The starting design is a 70-residue minibinder that lays its second and third helices across a sheet of strands in the histidine kinase domain of HptS, a sensor protein kinase from Staphylococcus aureus.

Target sequence: EQLIHSIEHTERRLRDIQLKEIERQFQPHFLFNTMQTIQYLITLSPKLAQTVVQQLSQMLRYSLRTNSHTVELNEELNYIEQYVAIQNIRFDDMIKLHIESSEEARHQTIGKMMLQPLIENAIKHGRDTESLDITIRLTLARQNLHVLVCDNGIGMSSSRLQYVRQSLNNDVFDTKHLGLNHLHNKAMIQYGSHARLHIFSKRNQGTLICYKIPLSR

Starting binder: MKEKLEELRKALEGKSEDERKAMRFNALVDNGFSVRAFSRFYVAFAEGDIDESFAQVLEAWNNGEHDDDR

Modelled complex:
């Protein structure tokens, strides 16, 4: 009787941990919106609906993979391309993704989901009326991998930028940028303080977010 | 342009590395560089000689290598 109760308690805790991992690694709104997109497509374009289901399945498999906490950058770039492709179905192809990287940089190892939050941020806070250009630049220099994500969205005023920078250092609470705060902290825990995020932005010109990590090789 | 560079150099004295990066960004944007153009030179600022990297950016600007459309 006590053993059965203990097993049930442990199973419930494991389920709760798995659900929290999904929430942390996968935007709930993206998943919900993708399911709605699939529902619309089933009638209008069943072939495209099948493609989106396949892409979502691959993205979930990537998110839930537990055999390594690091991946080659090329794997995360593929995930990002799938994410943007699905978002473009919702946003009528407004997002133009540009990847600037050597093959050597693409095969560098990085913590899983160290790049995806930058893309999510650019789309969440970018332009939503005409088009949004997002450029990912991966540059190898002086034994560091530099990761840069630049968009041409609405950007931030100087006062807003200062507030966001302060929130990264835990000086203020900014619930609108929790993903950047988590990434900033994860980068510093995994790679040291030199891997902290840097943000540059000008209103009506866009935003650059970047960090560097030491080369694994 | 030389006078503006010297004024910036003096203003940067005693500033933290993050403050210097922000001040250089503002200086470039105030002189017509876009955020996108800044991103093309960022790694040079982060890894190279700061004064030499800034001079390289200004030289590219004077030669028309200001690339907002690419």
């Amino acid at each position: 009787e006590q053993l059965i109760h203990s097993i049930e308690h442990t199973e419930r805790r494991l389920r709760d941990i798995q659900l929290k991992e999904i929430e942390r690694q996968f935007q709930p709104h993206f998943l919900f919106n993708t399911m709605q997109t699939i529902q619309y497509l089933i009638t209008l374009s069943p072939k495209l609906a099948q493609t989106v289901v396949q892409q979502l399945s691959q993205m979930l498999r990537y998110s839930l993979r537990t055999n390594s906490h690091t991946v080659e950058l090329n794997e995360e770039l593929n995930y990002i391309e799938q994410y943007v492709a699905i978002q473009n179905i919702r946003f009528d192809d407004m997002i133009k993704l540009h990847i600037e990287s050597s093959e050597e940089a693409r095969h560098q190892t990085i913590g899983k989901m160290m790049l995806q939050p930058l893309i999510e941020n650019a789309i969440k806070h970018g332009r939503d009326t005409e088009s949004l250009d997002i450029t990912i630049r991966l540059t190898l220099a002086r034994q560091n991998l530099h990761v840069l994500v630049c968009d041409n969205g609405i950007g931030m005023s100087s006062s807003r930028l200062q507030y966001v920078r302060q929130s990264l250092n835990n000086d203020v609470f900014d619930t609108k940028h929790l993903g950047l705060n988590h990434l900033h902290n994860k980068a510093m825990i995994q790679y040291g303080s030199h891997a902290r995020l840097h943000i540059f932005s000008k209103r009506n010109q866009g935003t650059l977010i970047c960090y560097k990590i030491p080369l694994s090789r | 342009m030389k006078e503006k560079l010297e004024e910036l150099r003096k203003a940067l004295e005693g500033k933290s590395e993050d403050e210097r990066k922000a001040m250089r960004f503002n200086a470039l944007v105030d002189n017509g560089f876009s955020v996108r153009a800044f991103s093309r030179f960022y790694v040079a600022f982060a890894e190279g000689d700061i004064d030499e990297s800034f001079a390289q950016v200004l030289e590219a600007w004077n030669n028309g290598e200001h690339d907002d459309d690419r």

From helix 2, the binder's Lys21 and Phe25 rest against the target's Phe200. From helix 3, Phe38 and Tyr42 cover the same patch, Ser39 hydrogen-bonds to the target's Arg137, and Glu47 reaches its Asn144 and His146. Throughout, residues numbered 100 or higher are the target's, and lower numbers are the binder's.

Every structure and binding verdict here is computed, not measured. Each mutant is built on the best design so far, called the baseline, and compared with it.

## F25A and E47K

Would one expect the F25A, E47K mutant to bind less well than the baseline? Yes, far weaker binding is predicted. Alanine removes the ring that lies against Phe200 and Ser201, while lysine puts a positive charge where Glu47 meets Arg142. The mutant has no reliable placement on the target, and either edit could be responsible.

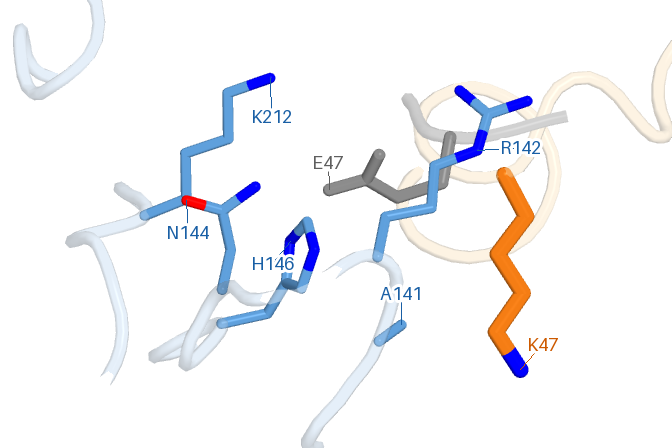
E47K beside the target's Arg142, Asn144, His146 and Lys212, with the old side chain gray, the new one orange and target residues blue. Only one of the repeated predictions is pictured each time, with dashes for its possible hydrogen bonds; the text counts only contacts that most of the models share.

## N26D

Would N26D tighten or loosen the grip on the target? Neither, the prediction suggests. Asn26, on helix 2, has no lasting partner, whereas aspartate forms a salt bridge with Lys202. Arg36 also pairs with Glu100, but Val35 and Ser39 lose backbone hydrogen bonds, perhaps cancelling the gains. Asn26 stays.

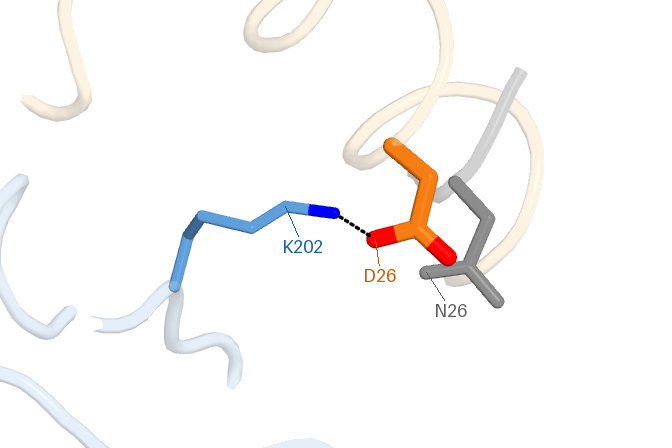
N26D beside the target's Lys202.

## F25L and E47V

Would F25L with E47V be a step backward? Yes, predicted binding worsens sharply. Leucine keeps position 25 hydrophobic but lacks a flat ring, and valine cannot reproduce glutamate's hydrogen bonds to Asn144 and His146. No convincing complex emerges, and the two effects cannot be separated.

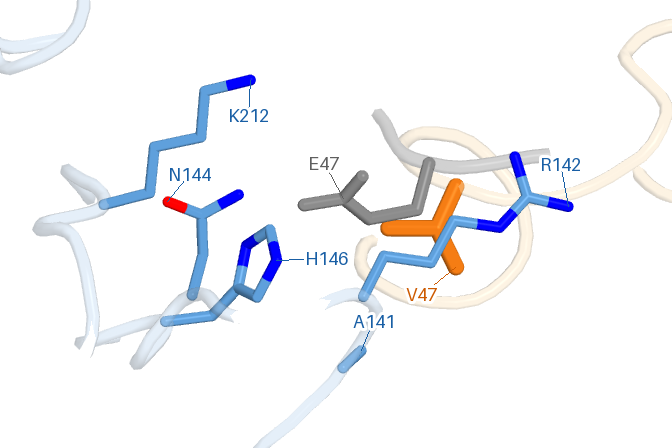
E47V with the target's Arg142, Asn144, His146 and Lys212.

## S39Q and R40Q

Before S39Q and R40Q go on the order sheet, do they hurt binding? Yes, predicted binding suffers badly. On helix 3, small Ser39 fits against Cys150 and Leu208, while Arg40 sits near the like-charged Arg137. Glutamine at 40 removes that repulsion, but glutamine at 39 may be too bulky. The modelled complex is too uncertain to tell.

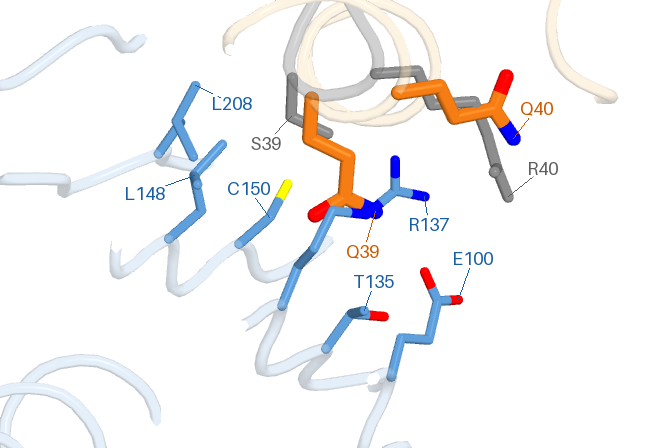
S39Q and R40Q with target residues including Arg137, Cys150 and Leu208.

## V43P

What is the call on V43P: keep, cut or indifferent? Keep, because predicted binding improves greatly. Val43, on helix 3, touches Thr139 and His146, and proline retains both while also reaching Leu148. Proline often disrupts helices, but here its compact ring may seat the helix better against the sheet.

Elsewhere, Val29 moves from Lys202 to Gln205, Val35 and Ser39 lose backbone hydrogen bonds, and Arg36 gains a salt bridge to Glu100. That bridge also appears with N26D, so it is unlikely to explain the gain alone. V43P becomes the baseline.

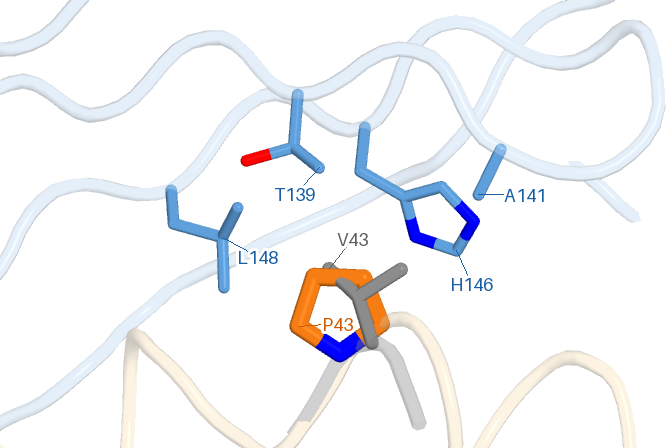
V43P among the target's Thr139, Ala141, His146 and Leu148.

## E17Q

Which binds more tightly, the E17Q mutant or the baseline? Neither, as they look equivalent in the prediction. Position 17 is on helix 2, and neither glutamate nor glutamine engages the target steadily from there, so this charge seems to matter little. Glu17 stays.

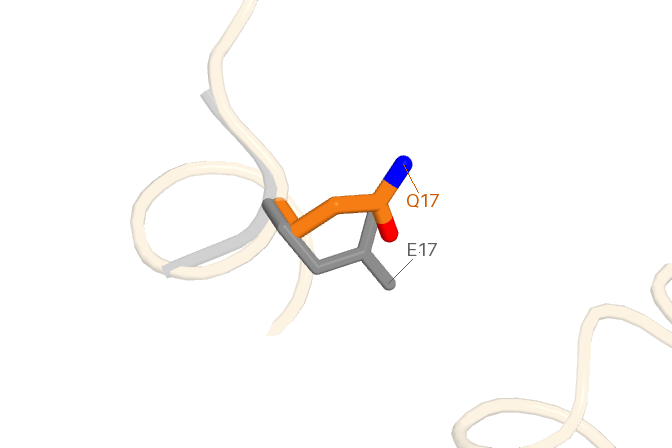
E17Q, with no target residue close enough to draw.

## R36S and E47Y

Should we anticipate weaker binding from R36S with E47Y? Yes, weaker binding is predicted. On helix 3, serine gains a hydrogen bond to Arg137 but gives up Arg36's hold on Glu100, Thr135 and Cys150. Tyrosine still hydrogen-bonds to Asn144 and His146, but lacks the salt bridge to Lys212 that Glu47 makes in this baseline. The lost charge pairs are a plausible cause, and both edits are dropped.

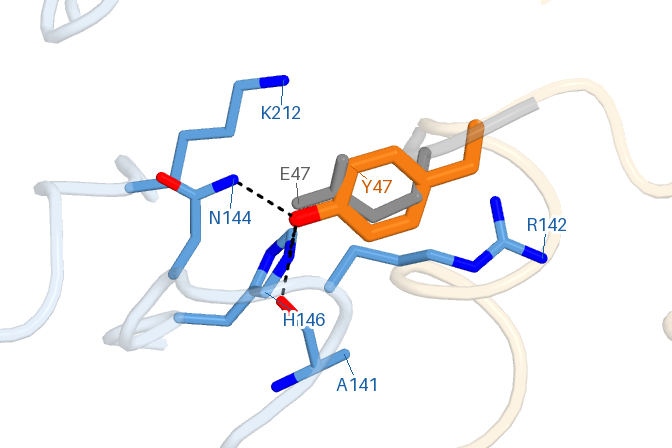
E47Y among the target's Ala141, Arg142, Asn144, His146 and Lys212.

## L12M and P43V

Would L12M with P43V tighten or loosen the grip? Loosen it considerably, according to the prediction. Position 12, on helix 1, makes no lasting target contact either way. Restoring valine at 43 loses Leu148, and the salt bridges from Asp30 to Lys202 and Arg36 to Glu100 also disappear. Given the V43P result, the reversal is the likelier cause, and Pro43 stays.

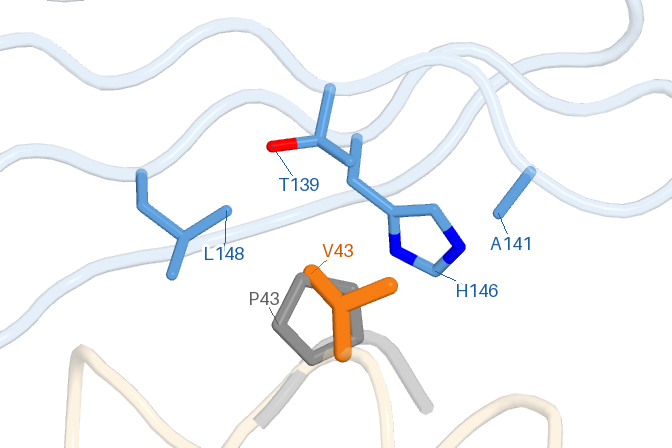
P43V with the target's Thr139, Ala141, His146 and Leu148.

## S39M

Would S39M set this binder back? Yes, computed binding worsens. Methionine spreads across Thr135, Arg137, Leu148, Cys150 and Leu208, but sacrifices serine's hydrogen bond to Arg137. Val35 also loses Leu208, and Arg36 loses Cys150, suggesting that the larger side chain finds room at its neighbours' expense.

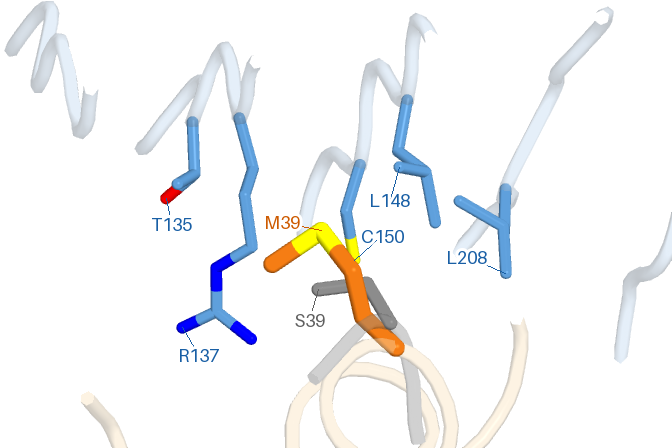
S39M against the target's Thr135, Arg137, Leu148, Cys150 and Leu208.

## R40D

Before ordering R40D, should we expect it to hurt binding? Yes, predicted binding suffers greatly. Arg40 lies against Arg137 despite their matching charges, and aspartate replaces that contact with a seemingly attractive salt bridge. However, Arg36 loses its hydrogen bond and packing with Thr135. That may contribute, though the contacts do not readily explain so large a drop.

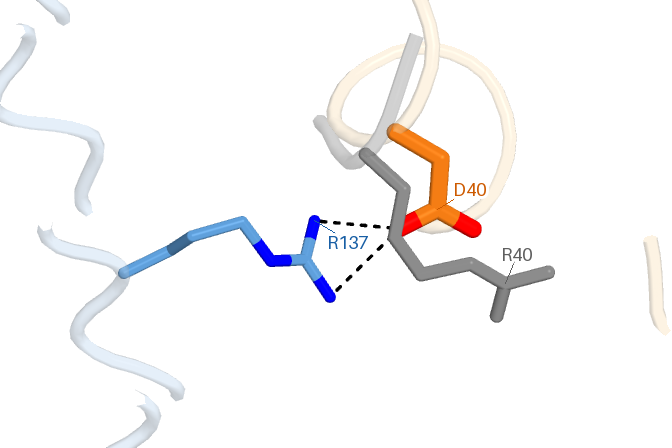
R40D next to the target's Arg137.

## F25D and S39N

Keep, cut or indifferent for F25D with S39N? Cut, since predicted binding is far worse. Aspartate offers a charge where Phe200 had an aromatic partner, and asparagine adds bulk where serine meets Arg137 and Leu208. Either could be harmful, and there is no dependable bound structure to inspect.

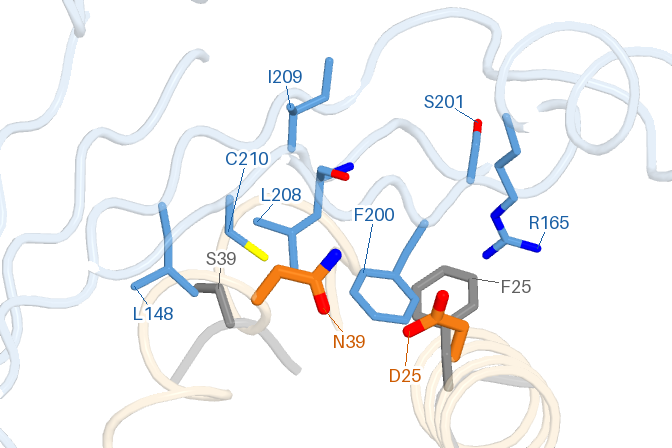
S39N and F25D laid onto the earlier design's pose, with target residues including Leu148, Phe200, Ser201 and Leu208.

## D30K and R40A

Which holds the target more tightly, the D30K, R40A mutant or the baseline? The baseline does, by a wide predicted margin. On helix 2, lysine removes Asp30's salt bridge to Lys202 and finds no replacement partner. Alanine at 40 only grazes Arg137, and Val29 loses Gln205. Both helices give something up, so neither edit can take the blame alone.

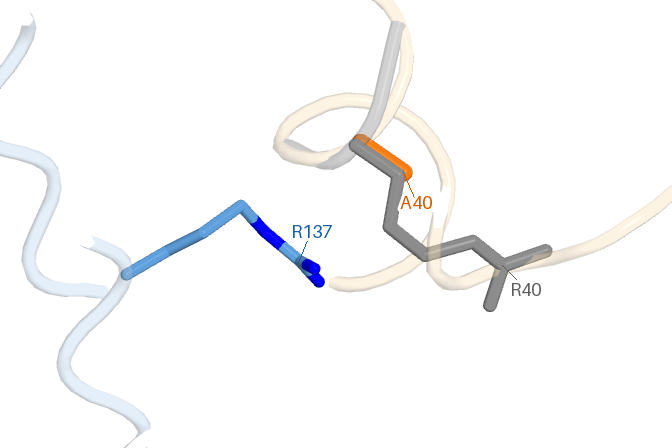
R40A beside the target's Arg137.

## E47R

Would one expect E47R to bind less well than the baseline? Yes, much weaker binding is predicted. Glu47 hydrogen-bonds to Asn144 and His146 and pairs with Lys212. Arginine loses these interactions and brings a positive charge close to Arg142. The binder shifts and Pro43 leaves Thr139, consistent with a positive patch repelling the new side chain.

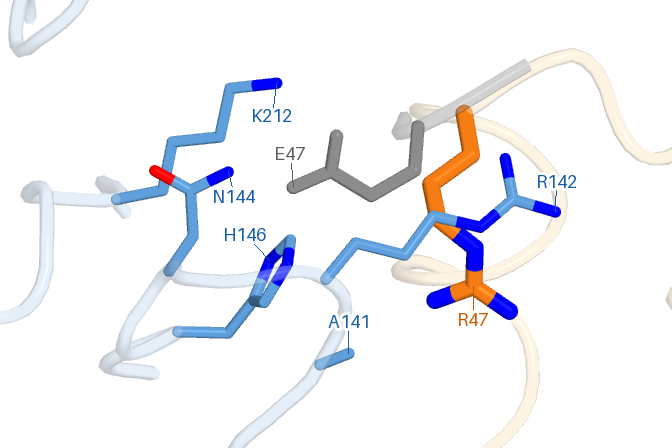
E47R near the target's Arg142, Asn144, His146 and Lys212.

## F25V

Would F25V tighten or loosen the hold on HptS? The prediction is a much looser hold, with no well-defined binding position. Short, branched valine probably cannot cover Phe200 and Ser201 as the ring does. With no second edit involved, the loss traces to position 25 itself.

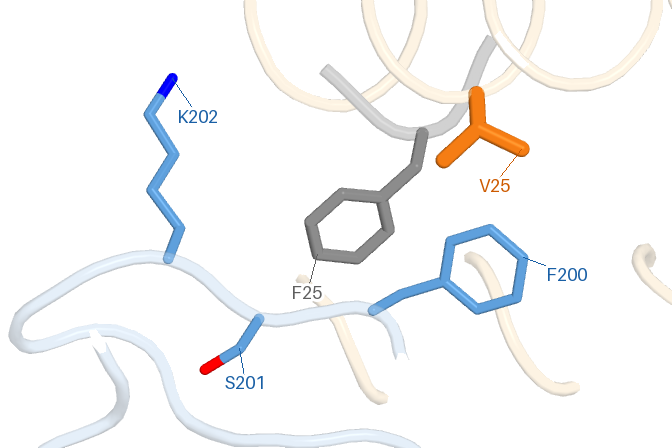
F25V with the target's Phe200, Ser201 and Lys202.

## E47T

Would E47T be a step backward? Yes, modelled binding worsens. Threonine stays against Arg142 and makes a backbone hydrogen bond to it, but this shorter, neutral residue loses Asn144, His146 and Lys212. A new hydrogen bond from Asn26 to Lys202 does not make up the difference. The penalty is milder than arginine's, perhaps because no repulsion is added.

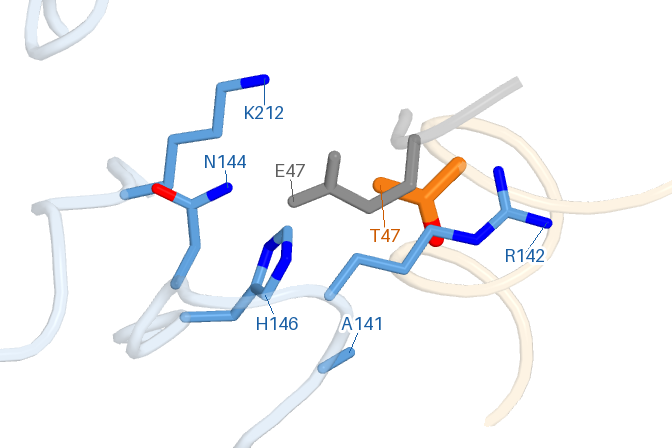
E47T beside the target's Arg142, Asn144, His146 and Lys212.

## R36E and E47D

Before R36E and E47D are ordered, do they hurt binding? Yes, the predicted loss is large. Glutamate at 36 pairs with Arg137 but faces Glu100 with a like charge and loses Thr135. Aspartate at 47 keeps His146 and Lys212, yet no longer reaches Ala141 or Asn144. Asp49 also loses its salt bridge to Arg142. Misplaced charge and shorter reach may both contribute.

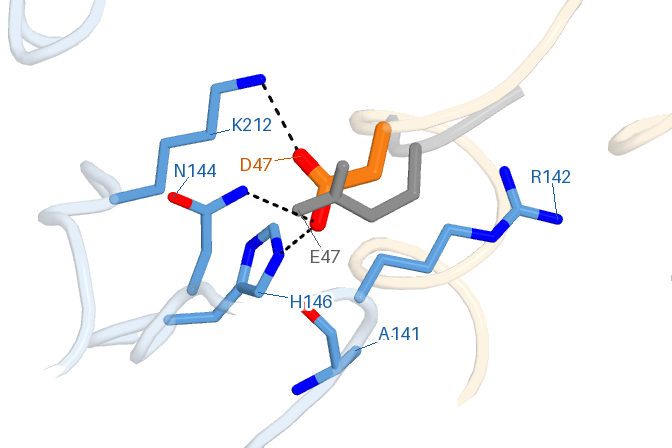
E47D with the target's Ala141, Arg142, Asn144, His146 and Lys212.

## E65T and D69N

What is the call on E65T with D69N: keep, cut or indifferent? Keep, as predicted binding improves. Both edits remove negative charge from the loop at the binder's C-terminal end. Neither position touches the target steadily before or after, so the contacts do not explain the gain. The pair joins Pro43 in the baseline.

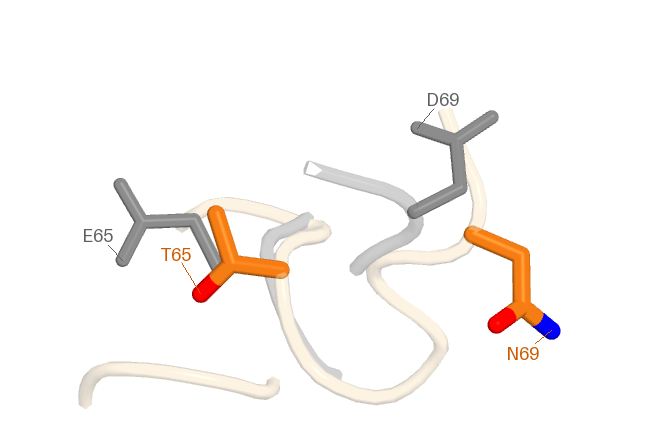
D69N and E65T, with no target residue near enough to draw.

## F25I

Which binds more tightly, the F25I mutant or the baseline? The baseline is predicted to, by far. Its Phe25 lies across Phe200, Ser201 and Lys202, whereas the isoleucine mutant yields no trustworthy bound arrangement. As with valine, being hydrophobic is not enough, which suggests that the ring's size and flat shape matter.

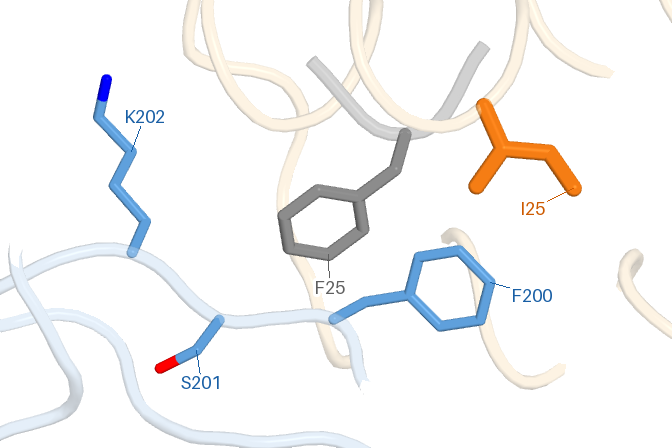
F25I beside the target's Phe200, Ser201 and Lys202.

## The best design and what the target wants

The best design carries V43P, E65T and D69N. It is predicted to bind far better than the start, and its interface is modelled with confidence.

Final binder: MKEKLEELRKALEGKSEDERKAMRFNALVDNGFSVRAFSRFYPAFAEGDIDESFAQVLEAWNNGTHDDNR

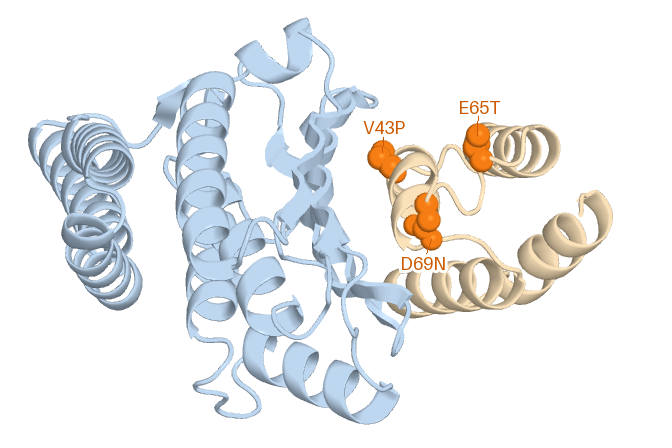
The whole final complex, with the target pale blue, the binder pale orange and the side chains changed by V43P, E65T and D69N as orange spheres.

The predictions favor an aromatic centre over the target's Phe200. Phenylalanine is preferred at binder position 25, where every replacement tried, alone or paired, leaves the complex uncertain. Phe38 and Tyr42 extend that cover to Leu208, Leu148 and Cys210, though neither is tested by an edit.

Along helix 3, they favor proline at 43 against Thr139, His146 and Leu148, and a small hydrogen-bonding serine at 39. Position 47 does best with glutamate, which has the charge for Lys212 and the reach for Asn144 and His146. Arginine remains the choice at 40, even beside Arg137. Around these, the best model has salt bridges from Asp18 to Arg196, Asp30 to Lys202, Arg36 to Glu100 and Asp49 to Arg142, while neutral Thr65 and Asn69 are favored as a pair away from the interface.

The changes to avoid, on these predictions, are losing the ring at 25, adding bulk at 39, putting an acid at 40, returning to valine at 43, and making 47 neutral or positive.